Interviewer: The target is a Nif11-like leader peptide family natural product from Eubacteriales: MATKEETKKIALKAIEDDAFRAELEKDPAKAASSIGITLSAEDVEAIKNQVESAKSAGSRESKSIFFI

The starting antibody Fv is: VH: QVQLVQSGAEVKKTGSSVKVSCKASGYTSNDYFIHWVRQAPGQALEWMGHFNVKYDMTKYNDKFKGRVTLTVDRSMSTAYMELSSLRSEDTAMYYCKTEHKTADYWGQGTMVTVSS VL: DIVMTQSPDSLAVSLGERATINCKSSQSLLNETFNINLLTWYQQKPGQPPKLLIYWAFIRASGVPDRFSGSGSGTDFTLTISSLQAEDVAVYYCQNELNFPLTFGQGTKVEIK

The predicted pose of the binder on its target:
Amino acid sequence: MATKEETKKIALKAIEDDAFRAELEKDPAKAASSIGITLSAEDVEAIKNQVESAKSAGSRESKSIFFI
Amino acid sequence: QVQLVQSGAEVKKTGSSVKVSCKASGYTSNDYFIHWVRQAPGQALEWMGHFNVKYDMTKYNDKFKGRVTLTVDRSMSTAYMELSSLRSEDTAMYYCKTEHKTADYWGQGTMVTVSS
Amino acid sequence: DIVMTQSPDSLAVSLGERATINCKSSQSLLNETFNINLLTWYQQKPGQPPKLLIYWAFIRASGVPDRFSGSGSGTDFTLTISSLQAEDVAVYYCQNELNFPLTFGQGTKVEIK
């Protein structure tokens, strides 16, 4: 499991860097590794759920960082 | 650099509809949101919904019960907000705004006045 | 719907003094995937659209002076103006950006004492 500070770092990088955000959408583990962060399978699944939530038209309750 | 220009003020009767336009310039990609926010005179801001330009998807505030329709004409770089079955309490300043990365940009506002 | 409640409704502060605005949400605004609070602050001057000040509870938007800072987490958030300037007279709004609908607080009017 990534730490709370590591997950914040991923989010901050994603908002500032379009290429990183695109890679995070495609391959979360690889993107995080590029900035020195190892994601667990649970972390990867949570990020993938955020990506899929951004694509859903009608059911999401949470805003995703992938809305940007 | 990014600029949002909204259509002019509207005076409408109850029961009619209004369609406000919001033309965006200065963008080079579809990686942004268009939000619509209204503000009745002297009142708080109220979120109406958004259009996700990247994924071509909308989300509405259920308070409006389907009276709001959000669309985008990509060839004209223009977003539209249509509000139907107008009531006097719909009198407000209507803003479009974008959200892109760490910045947001607001249109100048469109005053919509609804009278019987 | 997440209810956003600001306090106080209005605030008078002497030039150069600290202004503190509180915002409380009826539910946590924490995005647990990224451990960020999706709480946004806006400034609105008369006759103008709102202006983004702070996002994710503590990050200043581009061009926002250092005297503006945000803090808090979960359900309790604070906007602080460390040394009030004349141009800071405005209404300040917090906004829930975690869950739809993206509700605003009722606003806090800041004036010069």

Where do they meet?

Designer: All structures and outcomes here are computed predictions, not measurements. H: and L: mark the antibody's heavy and light chains, numbered sequentially; unprefixed residues are the target's. The light chain covers a helical patch around Ala11, Ile15 and Ile47, the heavy chain reaches Asp18 and Arg21, and both meet the C-terminal loop around Lys63.

Interviewer: The first step makes H:Met57Pro, H:Thr102Ser, L:Phe58Asp and L:Ile59Val. H:Met57 rests against Ser56 and Ala57, H:Thr102 against Ile15; L:Phe58 has no stable partner, and L:Ile59 grazes Leu12. Where does predicted binding stand against the start?

Designer: Ahead, so this becomes the baseline. The pose shifts, L:Asp58 forms a salt bridge with Lys8, and H:Ser102 hydrogen-bonds to Glu16. The proline and valine make only glancing contact. The new polar pairs plausibly help, though no edit is isolated.

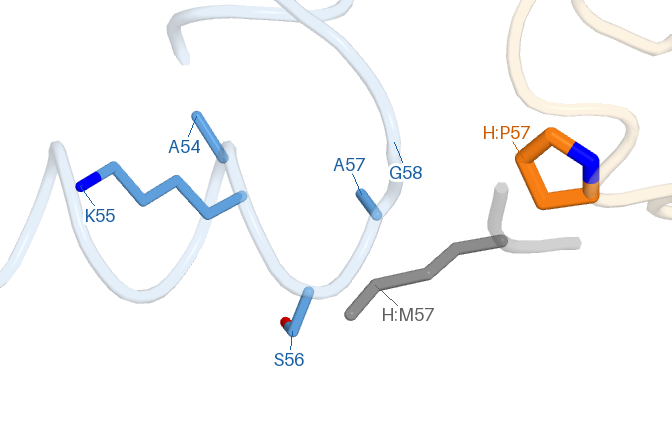
H:Met57Pro near Ser56, Ala57 and Gly58, with the old side chain gray, the new one orange and target residues blue. Dashes in these pictures mark polar contacts in a single prediction; only those that persist from model to model count as bonds in the text.

Interviewer: Consider H:Ser29Arg, H:Asn52Ser, L:Asp58Thr and L:Leu98Ile. L:Asp58 pairs with Lys8, while the others skim the C-terminal loop. Do they raise, lower or preserve predicted binding?

Designer: They lower it sharply. The pose moves, threonine gives up the Lys8 bridge, and H:Arg29 reaches Ile68 but sits near Arg21. Lost attraction and added repulsion may both contribute.

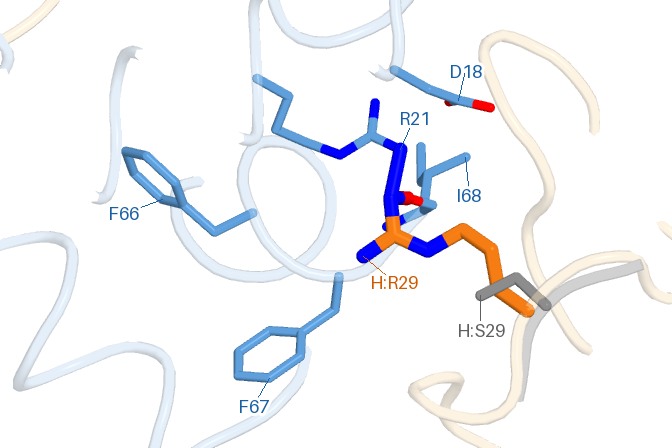
H:Ser29Arg near Arg21 and Ile68, with the old binder laid onto the new pose.

Interviewer: Next come H:Asp56Thr, H:Glu99Asp, L:Glu97Ile and L:Leu98His. Both glutamates bridge to Lys63, and H:Glu99 also bonds to Ser62 and Ser64. L:Leu98 brushes Phe67 and Ile68; H:Asp56 has no partner. Is predicted binding preserved, improved or reduced?

Designer: Improved, and all four edits join the baseline. H:Asp99 keeps Lys63 and Ser64, L:Ile97 only grazes the loop, and the other two make no lasting contact. Less crowding of acids around Lys63 might help, but the contacts don't clearly explain the gain.

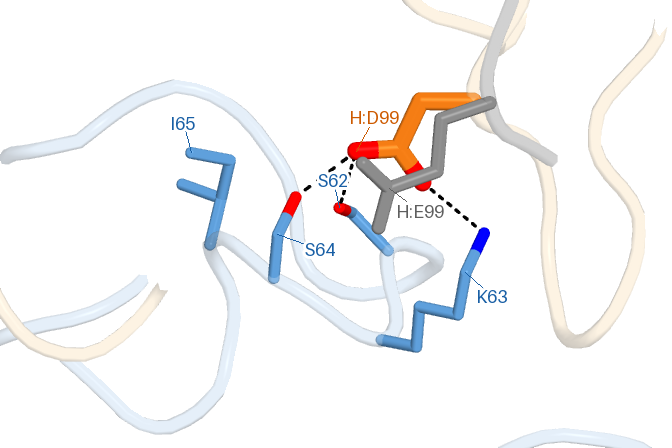
H:Glu99Asp beside Ser62, Lys63 and Ser64.

Interviewer: Take H:Asp31Arg, H:Phe33Leu, L:Asn31Gly and L:Phe34Tyr. The heavy pair contacts Ser59, and L:Asn31 bonds to Gln50. L:Phe34 nestles among Ala11, Ile47 and Gln50, its backbone bonded to Lys8's. Is the antibody predicted to bind better?

Designer: No, much worse. Tyrosine adds contacts, including Thr7 and Ile10, but the Lys8 backbone bond goes, as do the Ser59 contacts and the asparagine's bond. Those losses probably outweigh the extra packing.

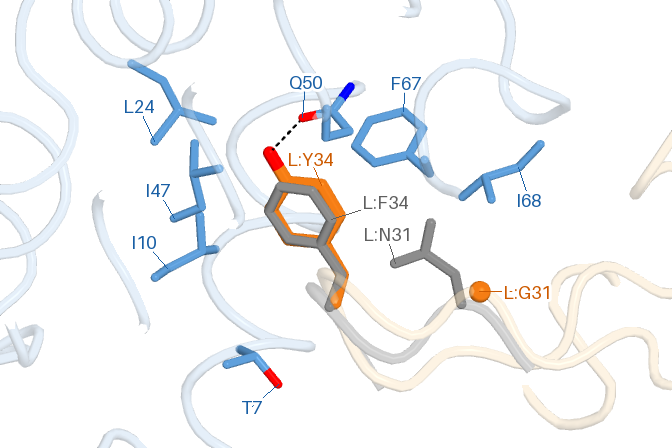
L:Phe34Tyr and L:Asn31Gly near Thr7, Ile10, Ile47, Gln50 and Phe67.

Interviewer: Should the combination H:His35Val, H:Asp99Leu, H:Ala103Thr and L:Phe34Tyr be avoided? H:His35 has no partner, H:Asp99 and the H:Ala103 backbone hold Lys63, and L:Phe34 lies between the helices.

Designer: Yes, predicted binding drops. This time tyrosine keeps the Lys8 bond and the packing, which points suspicion at the heavy chain. H:Leu99 and H:Thr103 both release Lys63, and leucine settles against Phe67 and Ile68.

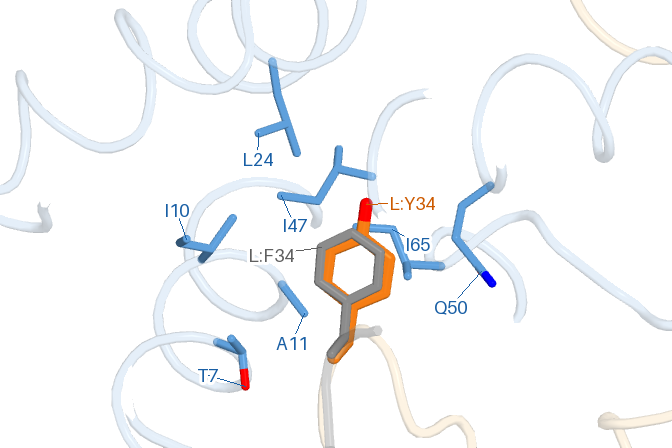
L:Phe34Tyr among Thr7, Ala11, Ile47 and Gln50.

Interviewer: Now H:Asp99Tyr, H:Asp104Thr, L:Thr33Ala and L:Asn99Gln. Both aspartates bridge to Lys63, L:Thr33 touches Ala46 and Ile47, and L:Asn99 is unpaired. Where does this variant stand?

Designer: Behind the baseline in predicted binding. H:Tyr99 finds Ile15, Phe66 and Ile68, and H:Thr104 bonds to the Ile68 backbone, but neither offers Lys63 a counter-charge, a likely cost. Alanine also loses Ile47.

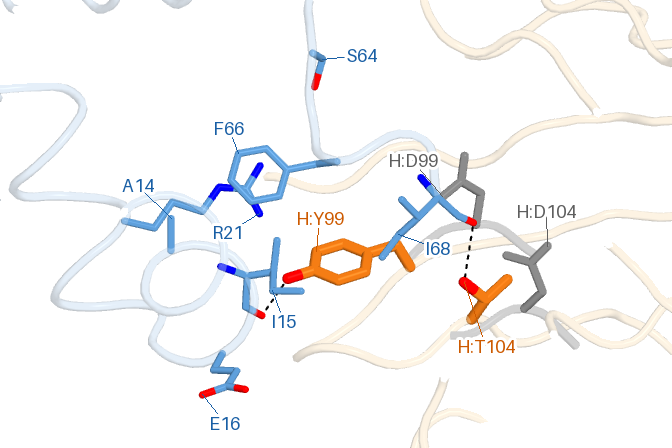
H:Asp99Tyr and H:Asp104Thr near Ile15, Phe66 and Ile68.

Interviewer: Consider L:Ile36Trp, L:Trp56Gln, L:His98Ile and L:Asn99Leu. L:Ile36 leans on Lys8, L:Trp56 spans Ala11, Leu12, Ile15 and Lys63, and the others have no partners. What happens to predicted binding?

Designer: It falls steeply, and the complex is too uncertain to read contacts from. Glutamine may be a poor substitute for a broad ring on that hydrophobic patch, and L:Trp36 may crowd the helix, but both are guesses.

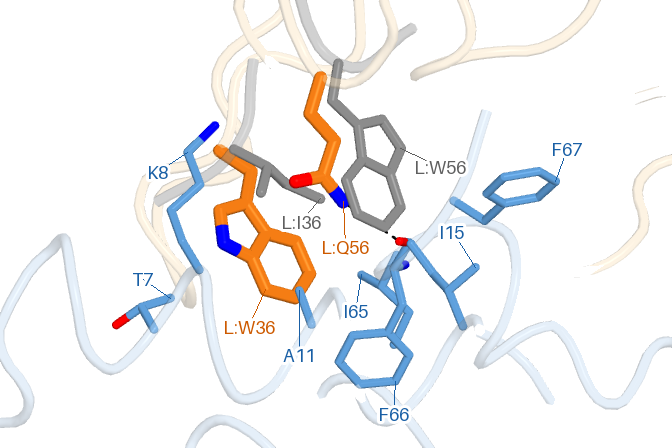
L:Trp56Gln and L:Ile36Trp near Lys8, Ala11 and Ile15.

Interviewer: Next are H:Asp99Trp, L:Phe34Trp, L:Asn35Thr and L:Ile36Tyr. H:Asp99 holds Lys63 and Ser64, and the light residues line the first helix at Lys4, Lys8 and Ala11. Is predicted binding preserved, improved or reduced?

Designer: Greatly reduced. The bigger light-chain rings touch more of that helix, yet L:Trp34 lacks the Lys8 backbone bond, and H:Trp99 trades its polar partners for Ile68. Bulk seems not to replace specific pairing.

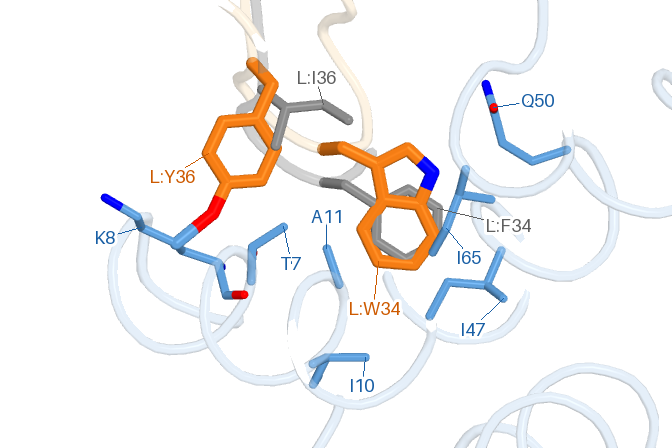
L:Phe34Trp and L:Ile36Tyr near Thr7, Lys8, Ala11 and Ile47.

Interviewer: Take H:Tyr55His, H:Lys101Leu, H:Asp104Phe and L:Ile97Ser. H:Tyr55 covers Gly58, H:Lys101 bridges to Asp18, H:Asp104 bridges to Lys63, and L:Ile97 skims the loop. Does predicted binding go up?

Designer: No, it goes down. The pose shifts, histidine leaves Gly58, and the leucine and phenylalanine gather at Ile68. Losing the salt bridges, along with H:Ser102's bond to Glu16, is the likely cause.

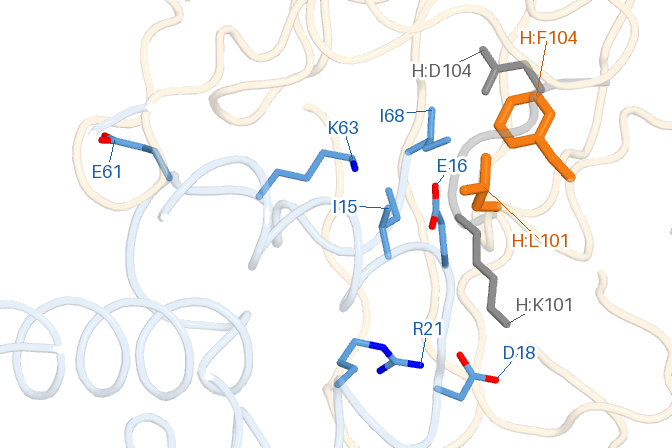
H:Lys101Leu and H:Asp104Phe near Ile15, Asp18, Lys63 and Ile68.

Interviewer: Should L:Asn35Phe, L:Tyr55Thr, L:Asp58Glu and L:Ile97Met together be avoided? L:Asn35 touches Lys4, L:Tyr55 lies against Lys63, L:Asp58 pairs with Lys8, and L:Ile97 brushes the loop.

Designer: Yes, predicted binding drops a long way. Glutamate keeps the Lys8 bridge and phenylalanine adds Thr7, but L:Thr55 and L:Met97 lose contact. The bonds from H:Ser102 and L:Phe34 vanish too, suggesting a wider loosening.

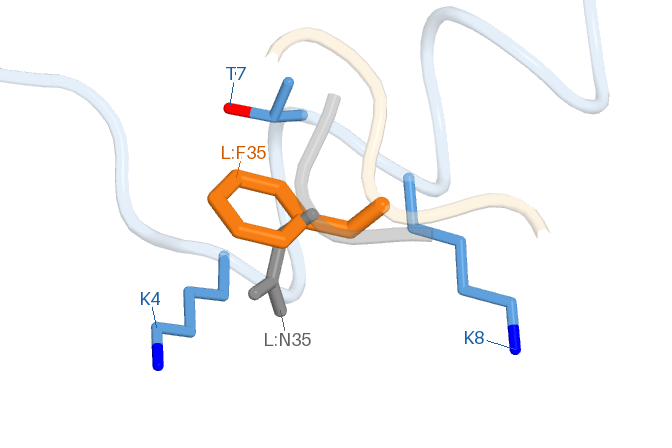
L:Asn35Phe beside Lys4, Thr7 and Lys8.

Interviewer: Now H:Asp99Asn, L:Phe34Leu, L:Leu38Val and L:Tyr55His. H:Asp99 and L:Tyr55 engage Lys63, L:Leu38 grazes it, and L:Phe34 sits against Ala11 and Ile47. Where does predicted binding stand?

Designer: Far behind the baseline. In a shifted pose, H:Asn99 and L:His55 leave Lys63, while L:Leu34 loses Ala11, Ile47 and the Lys8 bond. Valine picks up Ile65, but weakening both the helical and loop contacts probably dominates.

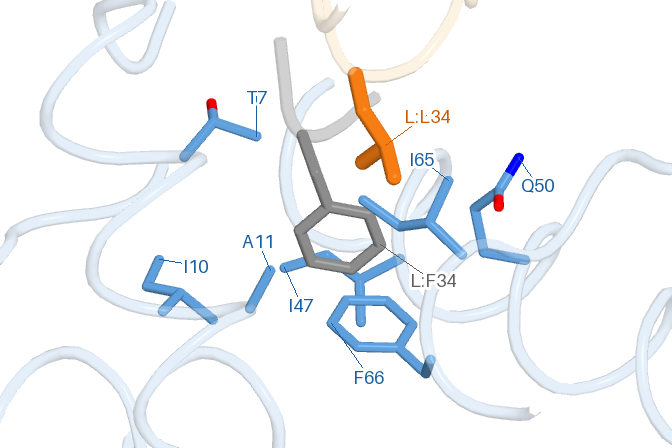
L:Phe34Leu near Thr7, Ala11, Ile47, Gln50 and Ile65.

Interviewer: Consider H:Phe33Tyr, H:Pro57Asn, H:Asp99Glu and L:Leu38Phe. H:Phe33 touches Ser59, H:Pro57 skims Gly58, H:Asp99 pairs with Lys63, and L:Leu38 grazes it. Do they raise or lower predicted binding?

Designer: They lower it. Tyrosine meets Phe67 and asparagine bonds to the backbone of Ala54 and Lys55. But H:Glu99 lies against Ile68 instead of Lys63, and L:Phe34 loses its Lys8 bond, which may cancel those gains.

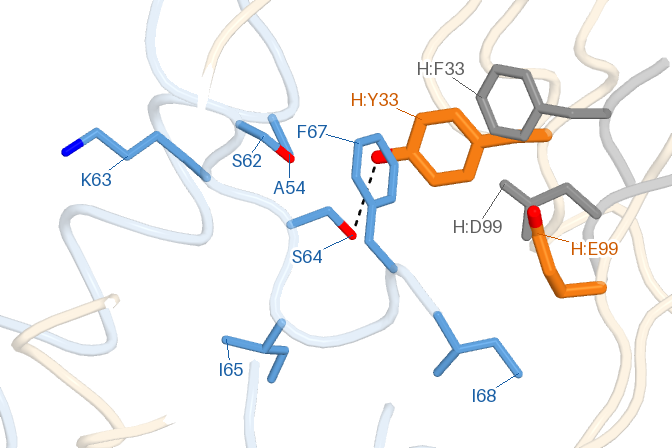
H:Phe33Tyr and H:Asp99Glu near Lys63, Phe67 and Ile68.

Interviewer: Next come H:Tyr55Phe, H:Asp99Glu, L:Ile36Thr and L:Ile97Leu. The old residues contact Gly58, Lys63, Lys8 and, faintly, Ser64, respectively. Is predicted binding preserved, improved or reduced?

Designer: Reduced. Here glutamate keeps Lys63 and bonds to Ser62 and Ser64, so that bridge alone isn't enough. Looser contact at Gly58 and Lys8 might matter, but the contacts give no clear explanation.

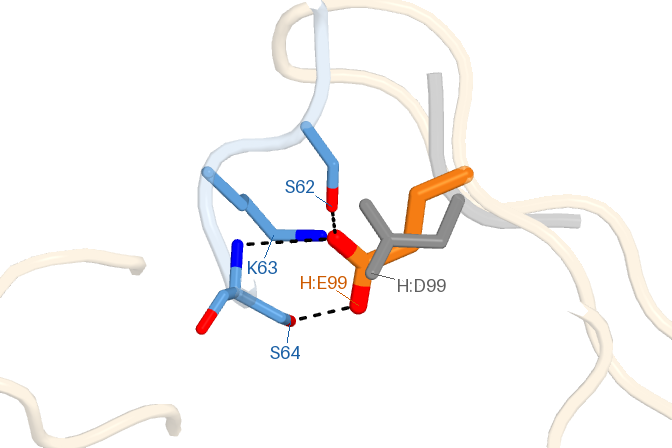
H:Asp99Glu with Ser62, Lys63 and Ser64.

Interviewer: Take H:Asp99Glu, H:His100Arg, H:Lys101Gly and L:Ile97Asn. H:Asp99 holds Lys63, H:His100 and H:Lys101 bond to Glu61, the lysine also bridges to Asp18, and L:Ile97 skims the loop. Is binding expected to improve?

Designer: No, to weaken. Arginine takes over Asp18 and asparagine bonds to Ser62, but the Glu61 bonds disappear and glutamate turns to Phe67 and Ile68. The heavy chain's grip on the loop likely suffers.

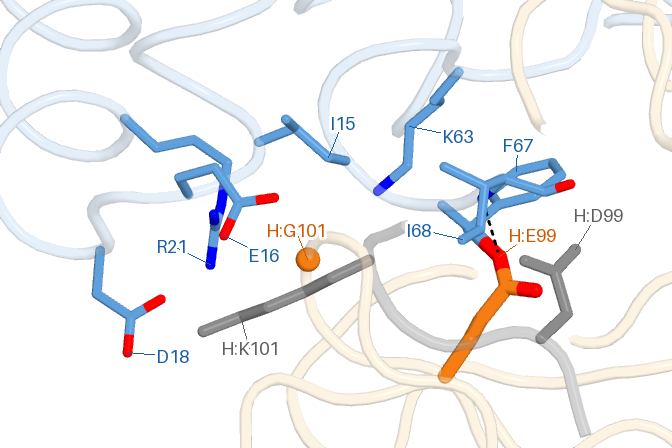
H:Lys101Gly and H:Asp99Glu near Asp18, Lys63, Phe67 and Ile68.

Interviewer: Should H:Ser102Ala, L:Thr33Ser, L:Phe34Trp and L:Tyr55Ile together be avoided? H:Ser102 bonds to Glu16, L:Thr33 and L:Phe34 share Ile47, and L:Tyr55 supports Lys63.

Designer: Yes, predicted binding drops heavily. Alanine lacks the hydroxyl for Glu16, serine and tryptophan both miss Ile47, and isoleucine leaves Lys63. Tryptophan again lacks the Lys8 bond, so the losses probably add up.

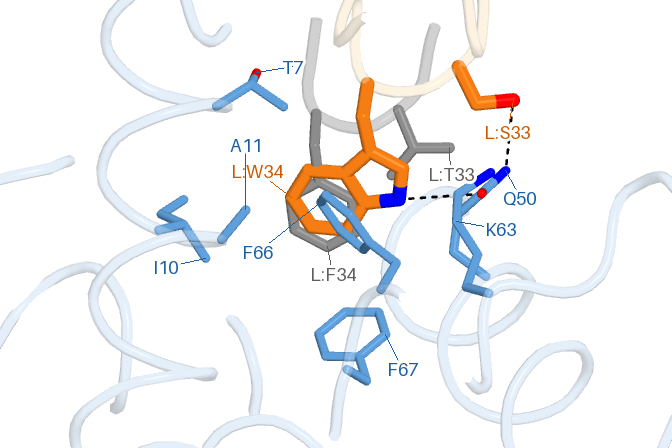
L:Phe34Trp and L:Thr33Ser near Thr7, Ile10, Ala11 and Gln50.

Interviewer: Now H:Asp31Asn, L:Asn31Met, L:Leu38Asp and L:Asp58Trp. H:Asp31 bonds to Ser59 despite nearby Glu61, L:Asn31 bonds to Gln50, L:Leu38 brushes the loop, and L:Asp58 pairs with Lys8. Where does predicted binding stand?

Designer: Far behind. The pose shifts, and those polar links give way to packing: H:Asn31 against Phe67, methionine against Gln50, tryptophan against Leu12. L:Phe34 and L:Ile36 also let go of Lys8, whose release may be especially costly.

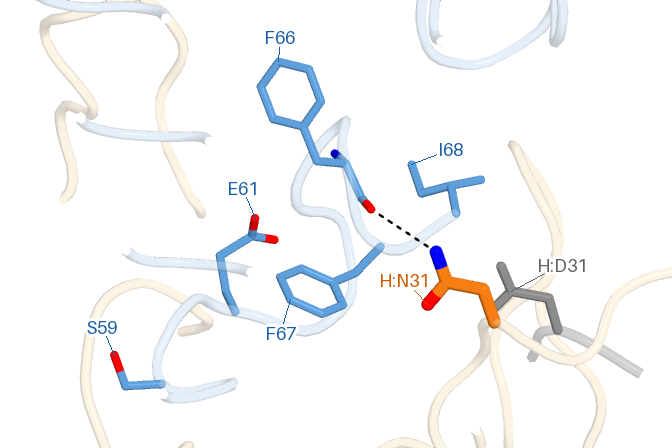
H:Asp31Asn near Ser59, Glu61 and Phe67.

Interviewer: Consider H:Phe33Asn, H:Ala103Val, L:Tyr55Glu and L:Ile97Asp. H:Phe33 touches Ser59, H:Ala103 and L:Tyr55 hold Lys63, and L:Ile97 grazes it. Do they raise, lower or preserve predicted binding?

Designer: They lower it. The pose shifts, asparagine bonds to the Phe67 backbone, and L:Asp97 bridges to Lys63. However, valine and glutamate lose that lysine, and H:Ser102 loses Glu16. Another acid apparently doesn't compensate.

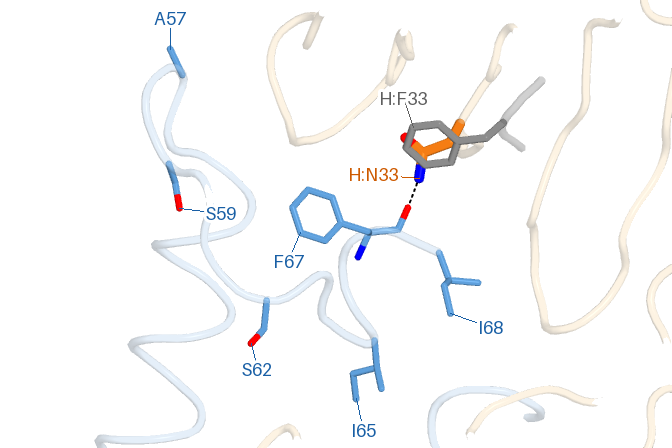
H:Phe33Asn near Ser59 and Phe67.

Interviewer: Which design comes out best?

Designer: The baseline from step three, with a confidently modelled interface and predicted binding far above the start. It carries H:Asp56Thr, H:Met57Pro, H:Glu99Asp, H:Thr102Ser, L:Phe58Asp, L:Ile59Val, L:Glu97Ile and L:Leu98His: VH: QVQLVQSGAEVKKTGSSVKVSCKASGYTSNDYFIHWVRQAPGQALEWMGHFNVKYTPTKYNDKFKGRVTLTVDRSMSTAYMELSSLRSEDTAMYYCKTDHKSADYWGQGTMVTVSS VL: DIVMTQSPDSLAVSLGERATINCKSSQSLLNETFNINLLTWYQQKPGQPPKLLIYWADVRASGVPDRFSGSGSGTDFTLTISSLQAEDVAVYYCQNIHNFPLTFGQGTKVEIK

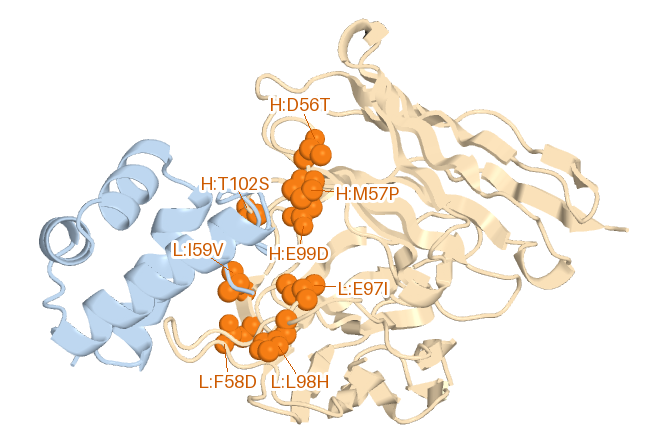
The whole final complex, with the target pale blue, the binder pale orange and side chains that differ from the start as orange spheres.

Interviewer: So what does this target want from a binder?

Designer: Edits came in groups, so single-position preferences are inferences. On the helices, the predictions favor aromatic packing: L:Phe34 against Ala11 and Ile47, and L:Trp56 across Ala11, Leu12 and Ile15. Around that, they favor an acid at L:Asp58 for Lys8, a small hydroxyl at H:Ser102 for Glu16, a base at H:Lys101 for Asp18, and an amide at L:Asn31 for Gln50. In the loop, Lys63 is best served by the short acids H:Asp99 and H:Asp104, the H:Ala103 backbone and the L:Tyr55 ring.

They disfavor trading these polar pairs for hydrophobic contact with Phe67 or Ile68, adding positive charge near Arg21, replacing L:Tyr55, and changes that break L:Phe34's backbone bond to Lys8.